Interviewer: The target is the Phage ABA sandwich domain-containing protein from bacteria.

Its sequence is: MHPEIRKILSQKDIEWYGDLEDDCSARWAGLILRAEMMDDDRWWWAVSDAKNDLLEIDSSNNHDLICKTATSARTRAETAAKEYIHSFLGL

The starting nanobody, numbered sequentially along its chain, is: QVQLQESGGGLVQAGGSLRLSCAASGSLGSDYAAGWYRQAPGKEREQVAGITSDGSTNYADSVKGRFTISRDNDTVYLQMNSLKPEDTAVYYCAALVLRRSGGPTLDLYWGQGTQVTVSS

Designer: All the structures and outcomes here are computed predictions about the binding interface, not measurements.

Interviewer: Does the substitution A34V, in the binder's CDR1, help or harm predicted binding?

Designer: It harms it greatly, so the starting design remains the current lead. A34 only grazes target L89, and with valine no reliable binding pose emerges. There may be too little room for a branched side chain.

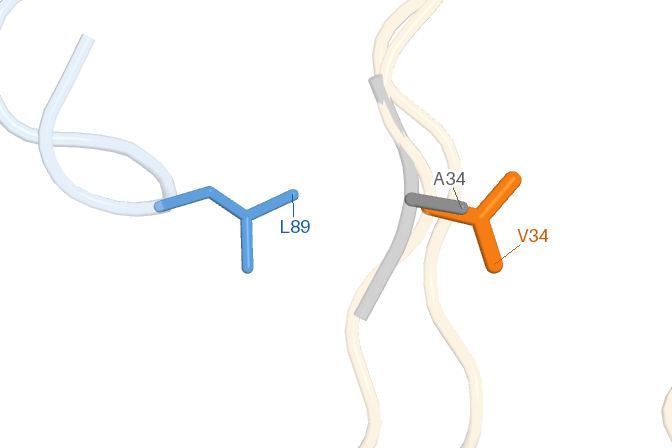
A34V laid onto the earlier pose beside target L89, with the old side chain gray, the new one orange and the target blue. In every panel, a dashed line is a polar contact in that particular model; some don't hold up in repeat predictions, and the text doesn't count them.

Interviewer: Are D31Y in CDR1 and L96M in CDR3 likely to make the binder stickier?

Designer: Yes, likely stickier, and both carry forward. The flexible M96 keeps leucine's contact with target F88 and trades target I85 for L91. D31 skims target H2 and Y31 finds no lasting partner, but neighbouring Y32 now rests against target H2 and I5 and hydrogen-bonds to the H2 backbone. Neither substitution can be credited separately.

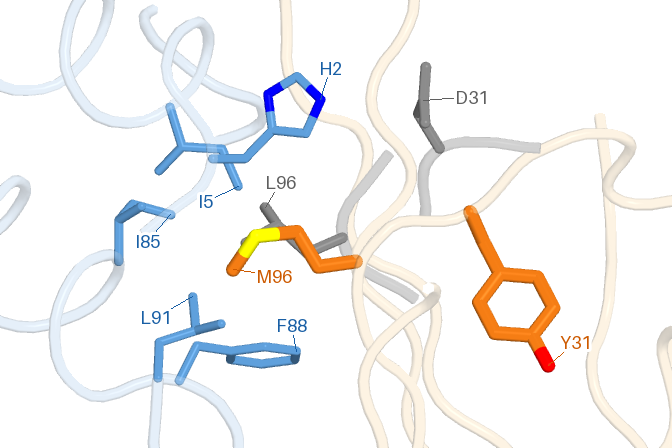
L96M and D31Y with target H2, I5, I85, F88 and L91.

Interviewer: Would a variant with Y32N, G35A and A94L be preferred over the current lead?

Designer: No, the lead is predicted to bind far better. The variant has no dependable pose. Asparagine removes the ring lying against target H2, I5 and L91, while the other substitutions add bulk near target L89. Lost packing or crowding could be responsible.

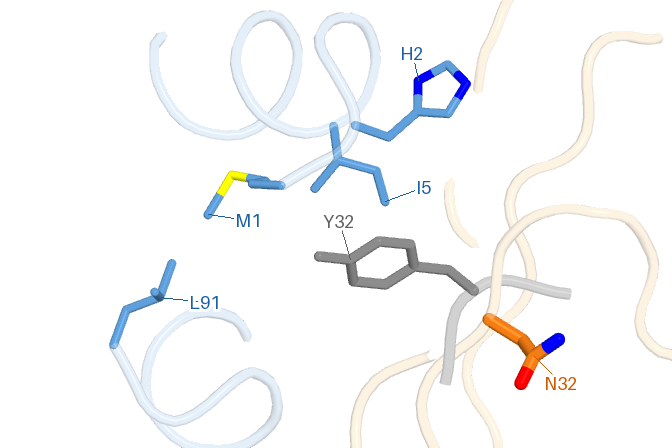
Y32N with target M1, H2, I5 and L91.

Interviewer: Would N58F, M96L and R99D make a stronger or weaker candidate?

Designer: Weaker, by prediction. In CDR2, F58 lies against target L89 and G90 but cannot make asparagine's hydrogen bond to the L89 backbone. L96 returns from target L91 to I85, and binder Y32 loses its hydrogen bond. Position 99 has no regular partner either way, so the lost polar bonds may matter more.

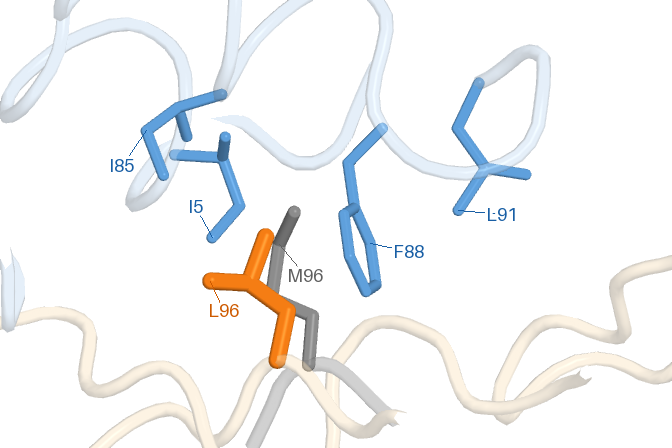
M96L with target I5, I85, F88 and L91.

Interviewer: What would you expect Y32L with P104S to do to binding strength?

Designer: Probably nothing, and the lead stays. L32 still meets target H2 and I5, though without the hydrogen bond or the L91 contact. In CDR3, serine gives up proline's contact with target E4. Both the tyrosine's bond and the proline seem dispensable here.

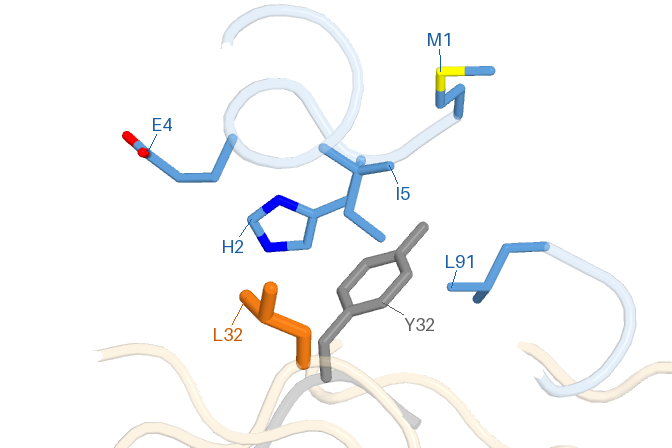
Y32L with target H2, I5 and L91.

Interviewer: Tell me plainly whether A94P with D107N helps or harms.

Designer: It harms predicted binding. Proline keeps alanine's contact with target F88 but loses L89. Farther along CDR3, neutral N107 gives up aspartate's salt bridge to target K51, and binder L106 loses its backbone hydrogen bond to target G30. Either substitution could be the costly one.

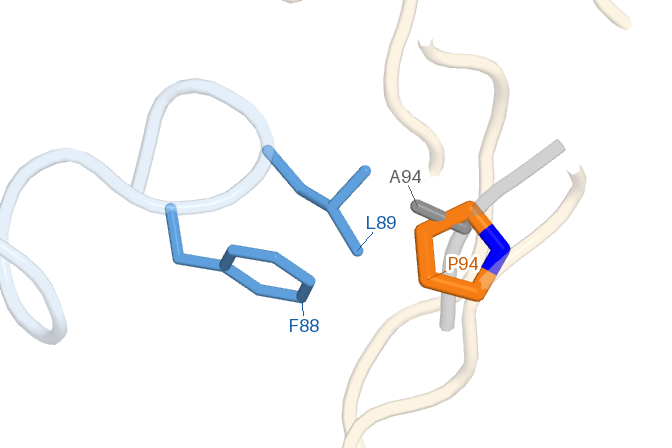
A94P with target F88 and L89.

Interviewer: Are Y32P, G35W and L98I likely to make it stickier?

Designer: No, likely far less sticky, with no settled pose. Proline removes the ring touching target H2, I5 and L91, tryptophan puts great bulk near target L89, and isoleucine reshapes the side chain against target E4. Crowding at 35 would fit the G35A step too, but neither step isolates it.

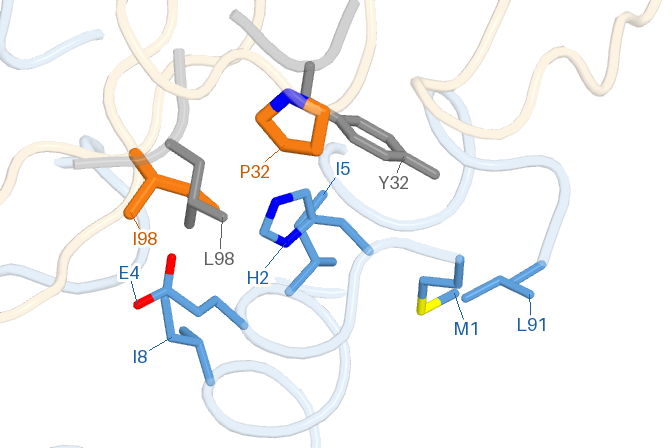
Y32P and L98I with target H2, E4, I5 and L91.

Interviewer: Would Y32V with G50R be preferred over the current lead?

Designer: No, the lead is expected to bind better. Of tyrosine's partners, V32 keeps only target I5. In CDR2, R50 presses against target L89, which glycine only brushes, but the binder shifts and its framework residues Y37 and Q47 lose hold of L89. The long arginine may displace them.

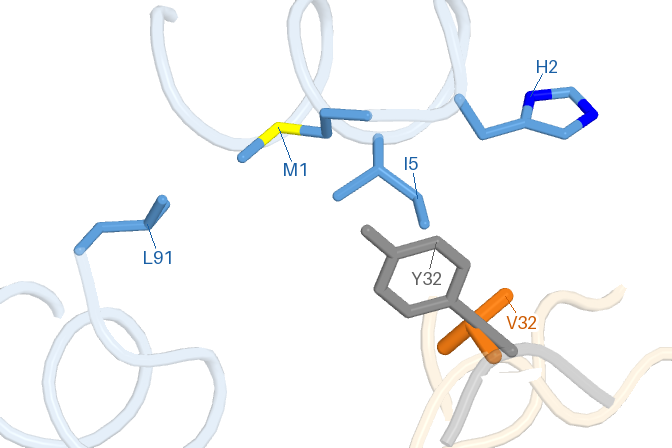
Y32V with target M1, H2, I5 and L91.

Interviewer: Would L108Y be a stronger or weaker candidate?

Designer: Much stronger, the prediction suggests, and it becomes the current lead. This CDR3 leucine sits against the target helix at Y84, I85 and F88. Tyrosine keeps Y84 and I85, reaches target G30 and L31, and hydrogen-bonds to the backbone of target A29. A broad ring with a polar tip appears to suit this site, joining hydrophobic packing to a backbone bond. Meanwhile, binder Y31 takes over target H2 and I5 from Y32.

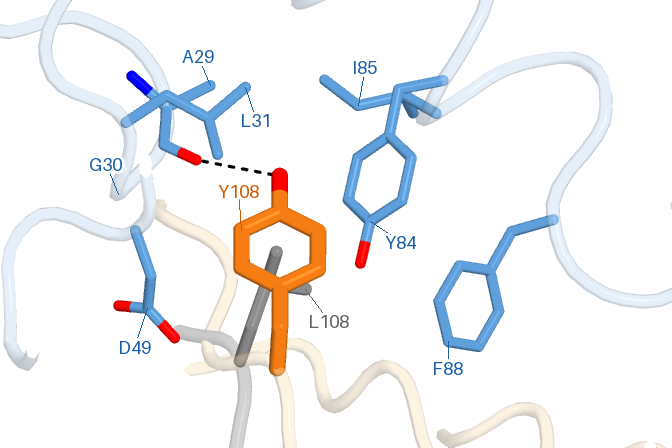
L108Y with target A29, G30, L31, Y84, I85 and F88.

Interviewer: What would you expect from N58F, R99Y and P104G?

Designer: Probably much weaker binding. F58 extends asparagine's contact with target G90 to L89 and L91, while Y99 and G104 make no lasting contact. Binder Y31 loses target I5, and binder T105 loses a hydrogen bond to the target G30 backbone, though binder Q47 gains hydrogen bonds. These mixed changes don't explain so large a drop.

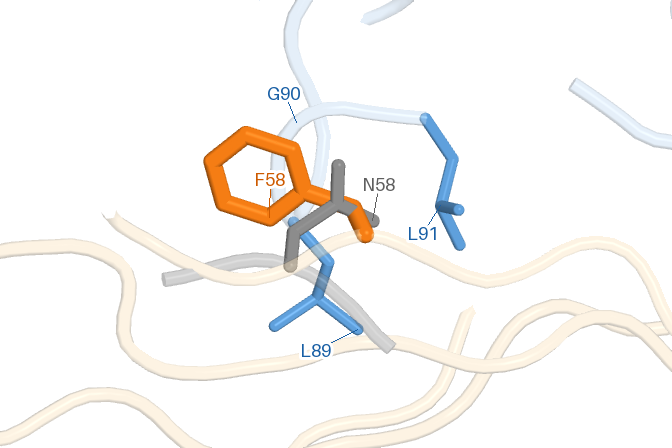
N58F with target L89, G90 and L91.

Interviewer: Do Y31D, P104G and Y108L together help or harm?

Designer: They harm modelled binding badly. L108 gives up the hydrogen bond to target A29 and the reach to G30 and L31. D31 hydrogen-bonds to target H2 in place of tyrosine's packing on H2 and I5, and position 104 stays peripheral. Given what L108Y does alone, reversing it probably accounts for much of the loss.

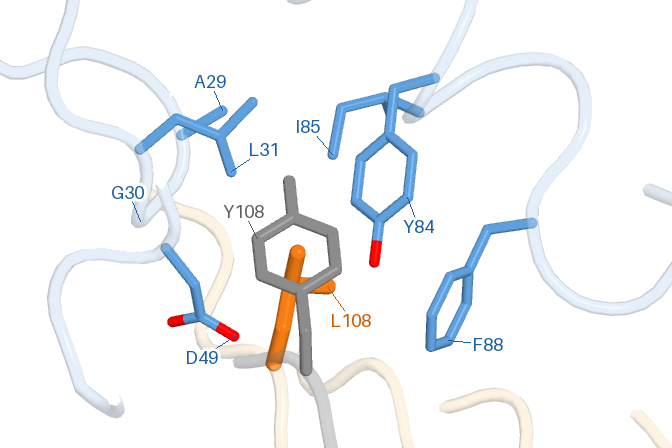
Y108L with target A29, G30, L31, Y84, I85 and F88.

Interviewer: Are G50R, L98F and Y108A likely to make the binder stickier?

Designer: No, likely much less sticky, and the variant cannot be placed reliably. Alanine strips away the ring and hydroxyl spanning target A29 to I85. Arginine adds bulk near target L89, as phenylalanine does by target H2 and E4, which may compound the damage.

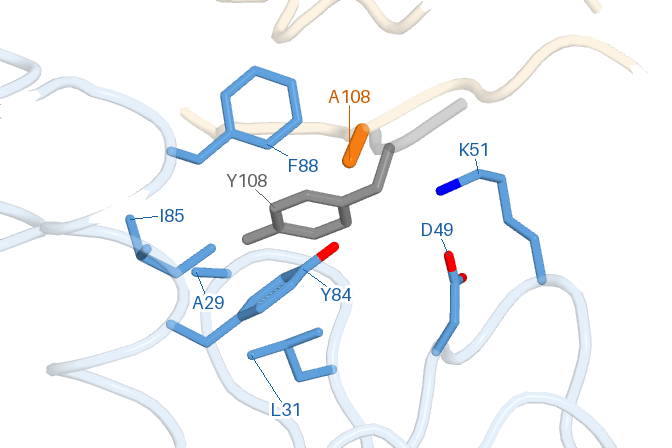
Y108A with target A29, L31, Y84, I85 and F88.

Interviewer: Would G50S, P104V and Y109E be preferred over the current lead?

Designer: No, the lead is computed to bind far better. S50 skims target L89 as glycine does, while marginal contacts become packing between V104 and target E4 and a salt bridge between E109 and target K51. Binder Q1 loses K51, and binder Y32 replaces Y31 on target H2 and I5. The contacts offer no clear cause.

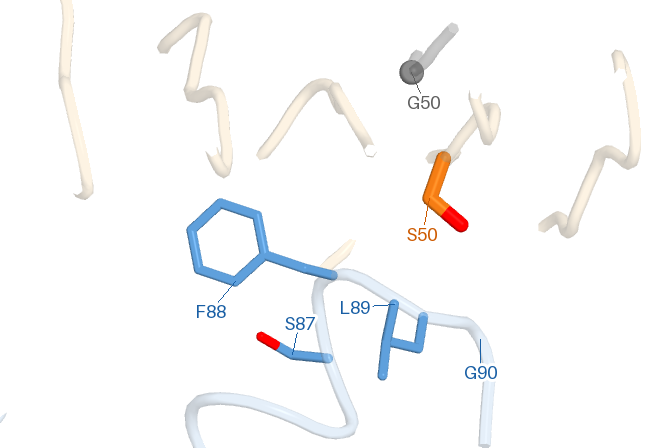
G50S with target S87, F88, L89 and G90.

Interviewer: Would M96Y, L98Y and Y108F make a stronger or weaker candidate?

Designer: Far weaker in the prediction, with no convincing pose. Phenylalanine lacks the hydroxyl for bonding to target A29. The tyrosines replace aliphatic chains, at 96 against target I85 and F88 and at 98 against target H2 and E4. They may be too bulky, so the hydroxyl's own worth remains unclear.

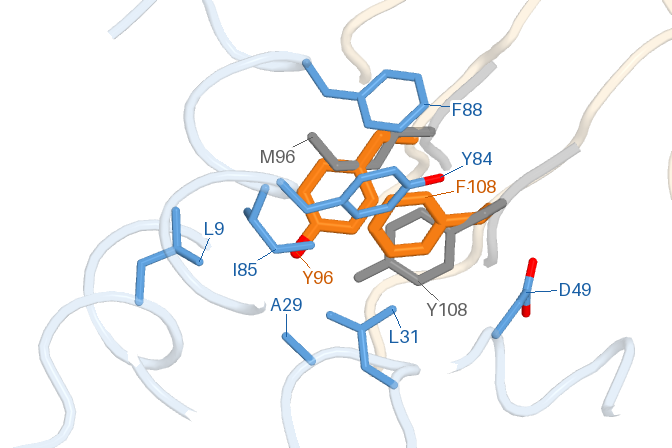
Y108F and M96Y with target A29, L31, Y84, I85 and F88.

Interviewer: What would you expect L106S to do, if anything?

Designer: Probably weaken binding severely. In CDR3, L106 nestles among target I5, I8, A29 and I85, and with serine no trustworthy pose remains. A small polar side chain presumably cannot cover this hydrophobic patch. As the only substitution, it points directly to the leucine's importance.

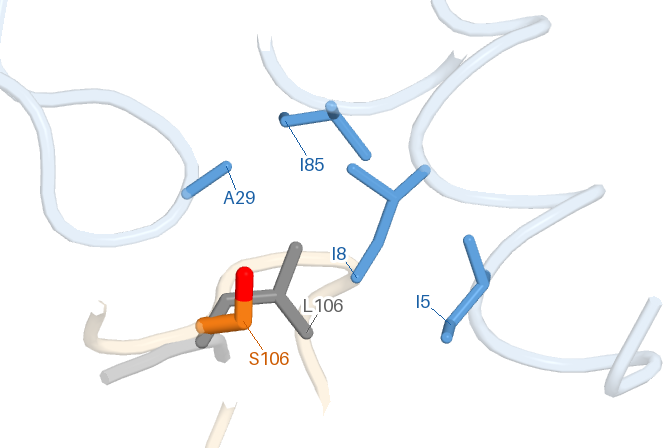
L106S laid onto the earlier pose, with target I5, I8, A29 and I85.

Interviewer: Does P104G with D107Y help or harm?

Designer: Neither, really, in predicted binding, so the lead is unchanged. Y107 leans against target K51 in place of aspartate's salt bridge, and that packing may compensate. G104 loses only glancing contacts with target E4 and I8. Binder Y37 also moves its hydrogen bonding from target L89 to S87.

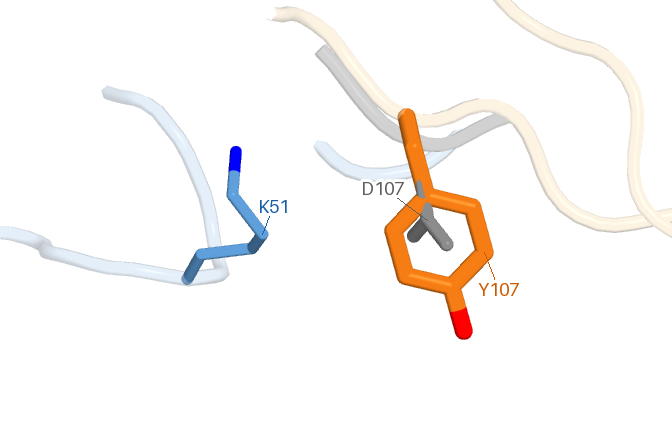
D107Y with target K51.

Interviewer: Are G50A, N58S and P104G likely to make it stickier?

Designer: Yes, likely stickier, and all three enter the current lead. Their own contacts are faint. A50 brushes target F88 and G90 instead of L89, S58 only grazes target G90 and L91 where asparagine rests on G90, and G104 has no regular partner. Elsewhere, binder A33 gains target F88, and binder Y37 leaves target L89 to hydrogen-bond, along with Q47, to the target S87 backbone. The gain may come from better seating on this helix, though no one substitution can claim it.

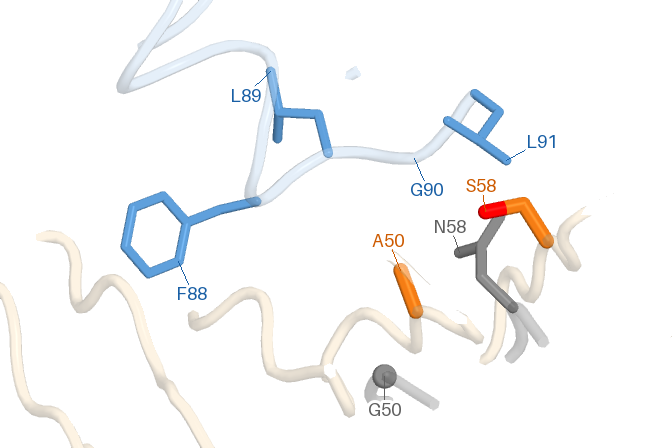
N58S and G50A with target F88, L89, G90 and L91.

Interviewer: Would Y31D, R100K and Y108L be preferred over that lead?

Designer: No, the lead is predicted to bind much better. D31 loses target H2 and I5. L108 keeps target I85 and F88 but loses G30, L31, Y84 and the bond to A29. Neither side chain at 100 engages the target consistently, so the missing tyrosines are the likelier cause.

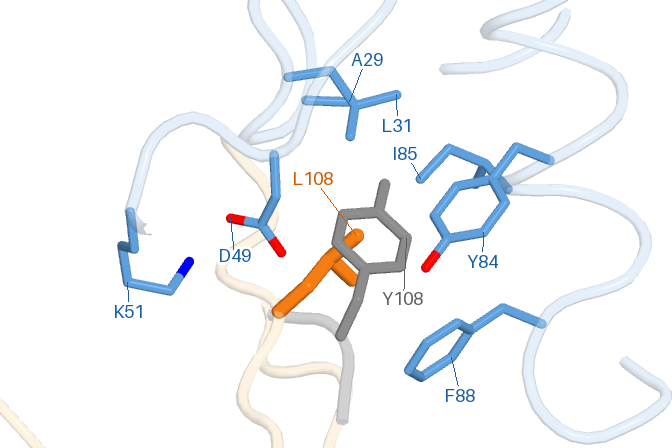
Y108L with target A29, L31, Y84, I85 and F88.

Interviewer: Which design comes out best overall?

Designer: The one carrying D31Y, G50A, N58S, L96M, P104G and L108Y. It is predicted to bind far better than the start, and its interface is modelled with confidence.

Its sequence is: QVQLQESGGGLVQAGGSLRLSCAASGSLGSYYAAGWYRQAPGKEREQVAAITSDGSTSYADSVKGRFTISRDNDTVYLQMNSLKPEDTAVYYCAAMVLRRSGGGTLDYYWGQGTQVTVSS

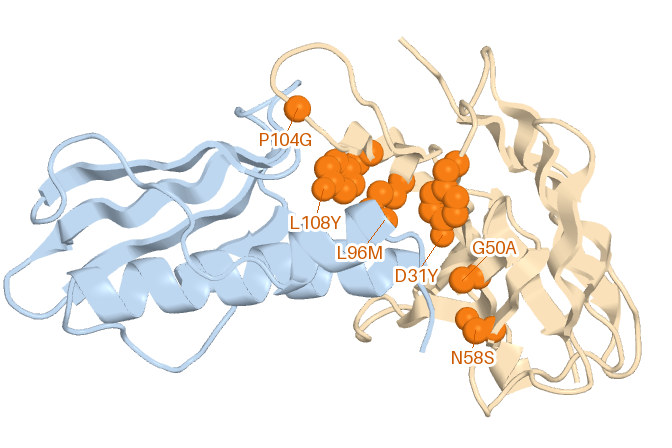
The whole final complex, with the target pale blue, the binder pale orange and the side chains that differ from the start as orange spheres.

Interviewer: What does this target want from a binder?

Designer: The predictions favor a CDR3 that covers the hydrophobic surface around target I85. The clearest evidence is for tyrosine at 108, packing between target L31 and the Y84 to F88 helix while bonding to the A29 backbone, and for leucine at 106, against target I8, A29 and I85.

With less certainty, they favor aliphatic M96 and L98, a CDR1 side chain such as Y31 covering target H2 and I5, and polar framework residues Y37 and Q47 bonding to the target S87 backbone. Binder position 107 seems able to meet target K51 with either a charge or a ring, and 104 tolerates glycine or serine.

They disfavor valine at 34, serine at 106 and a return to leucine at 108. Variants with larger residues at 35 or 94, arginine or serine at 50, phenylalanine at 58, or rings at 96 or 98 also fare worse, although always alongside other substitutions. Near target F88 and L89, the predictions lean toward keeping binder positions 34, 35, 50 and 94 as small as alanine or glycine.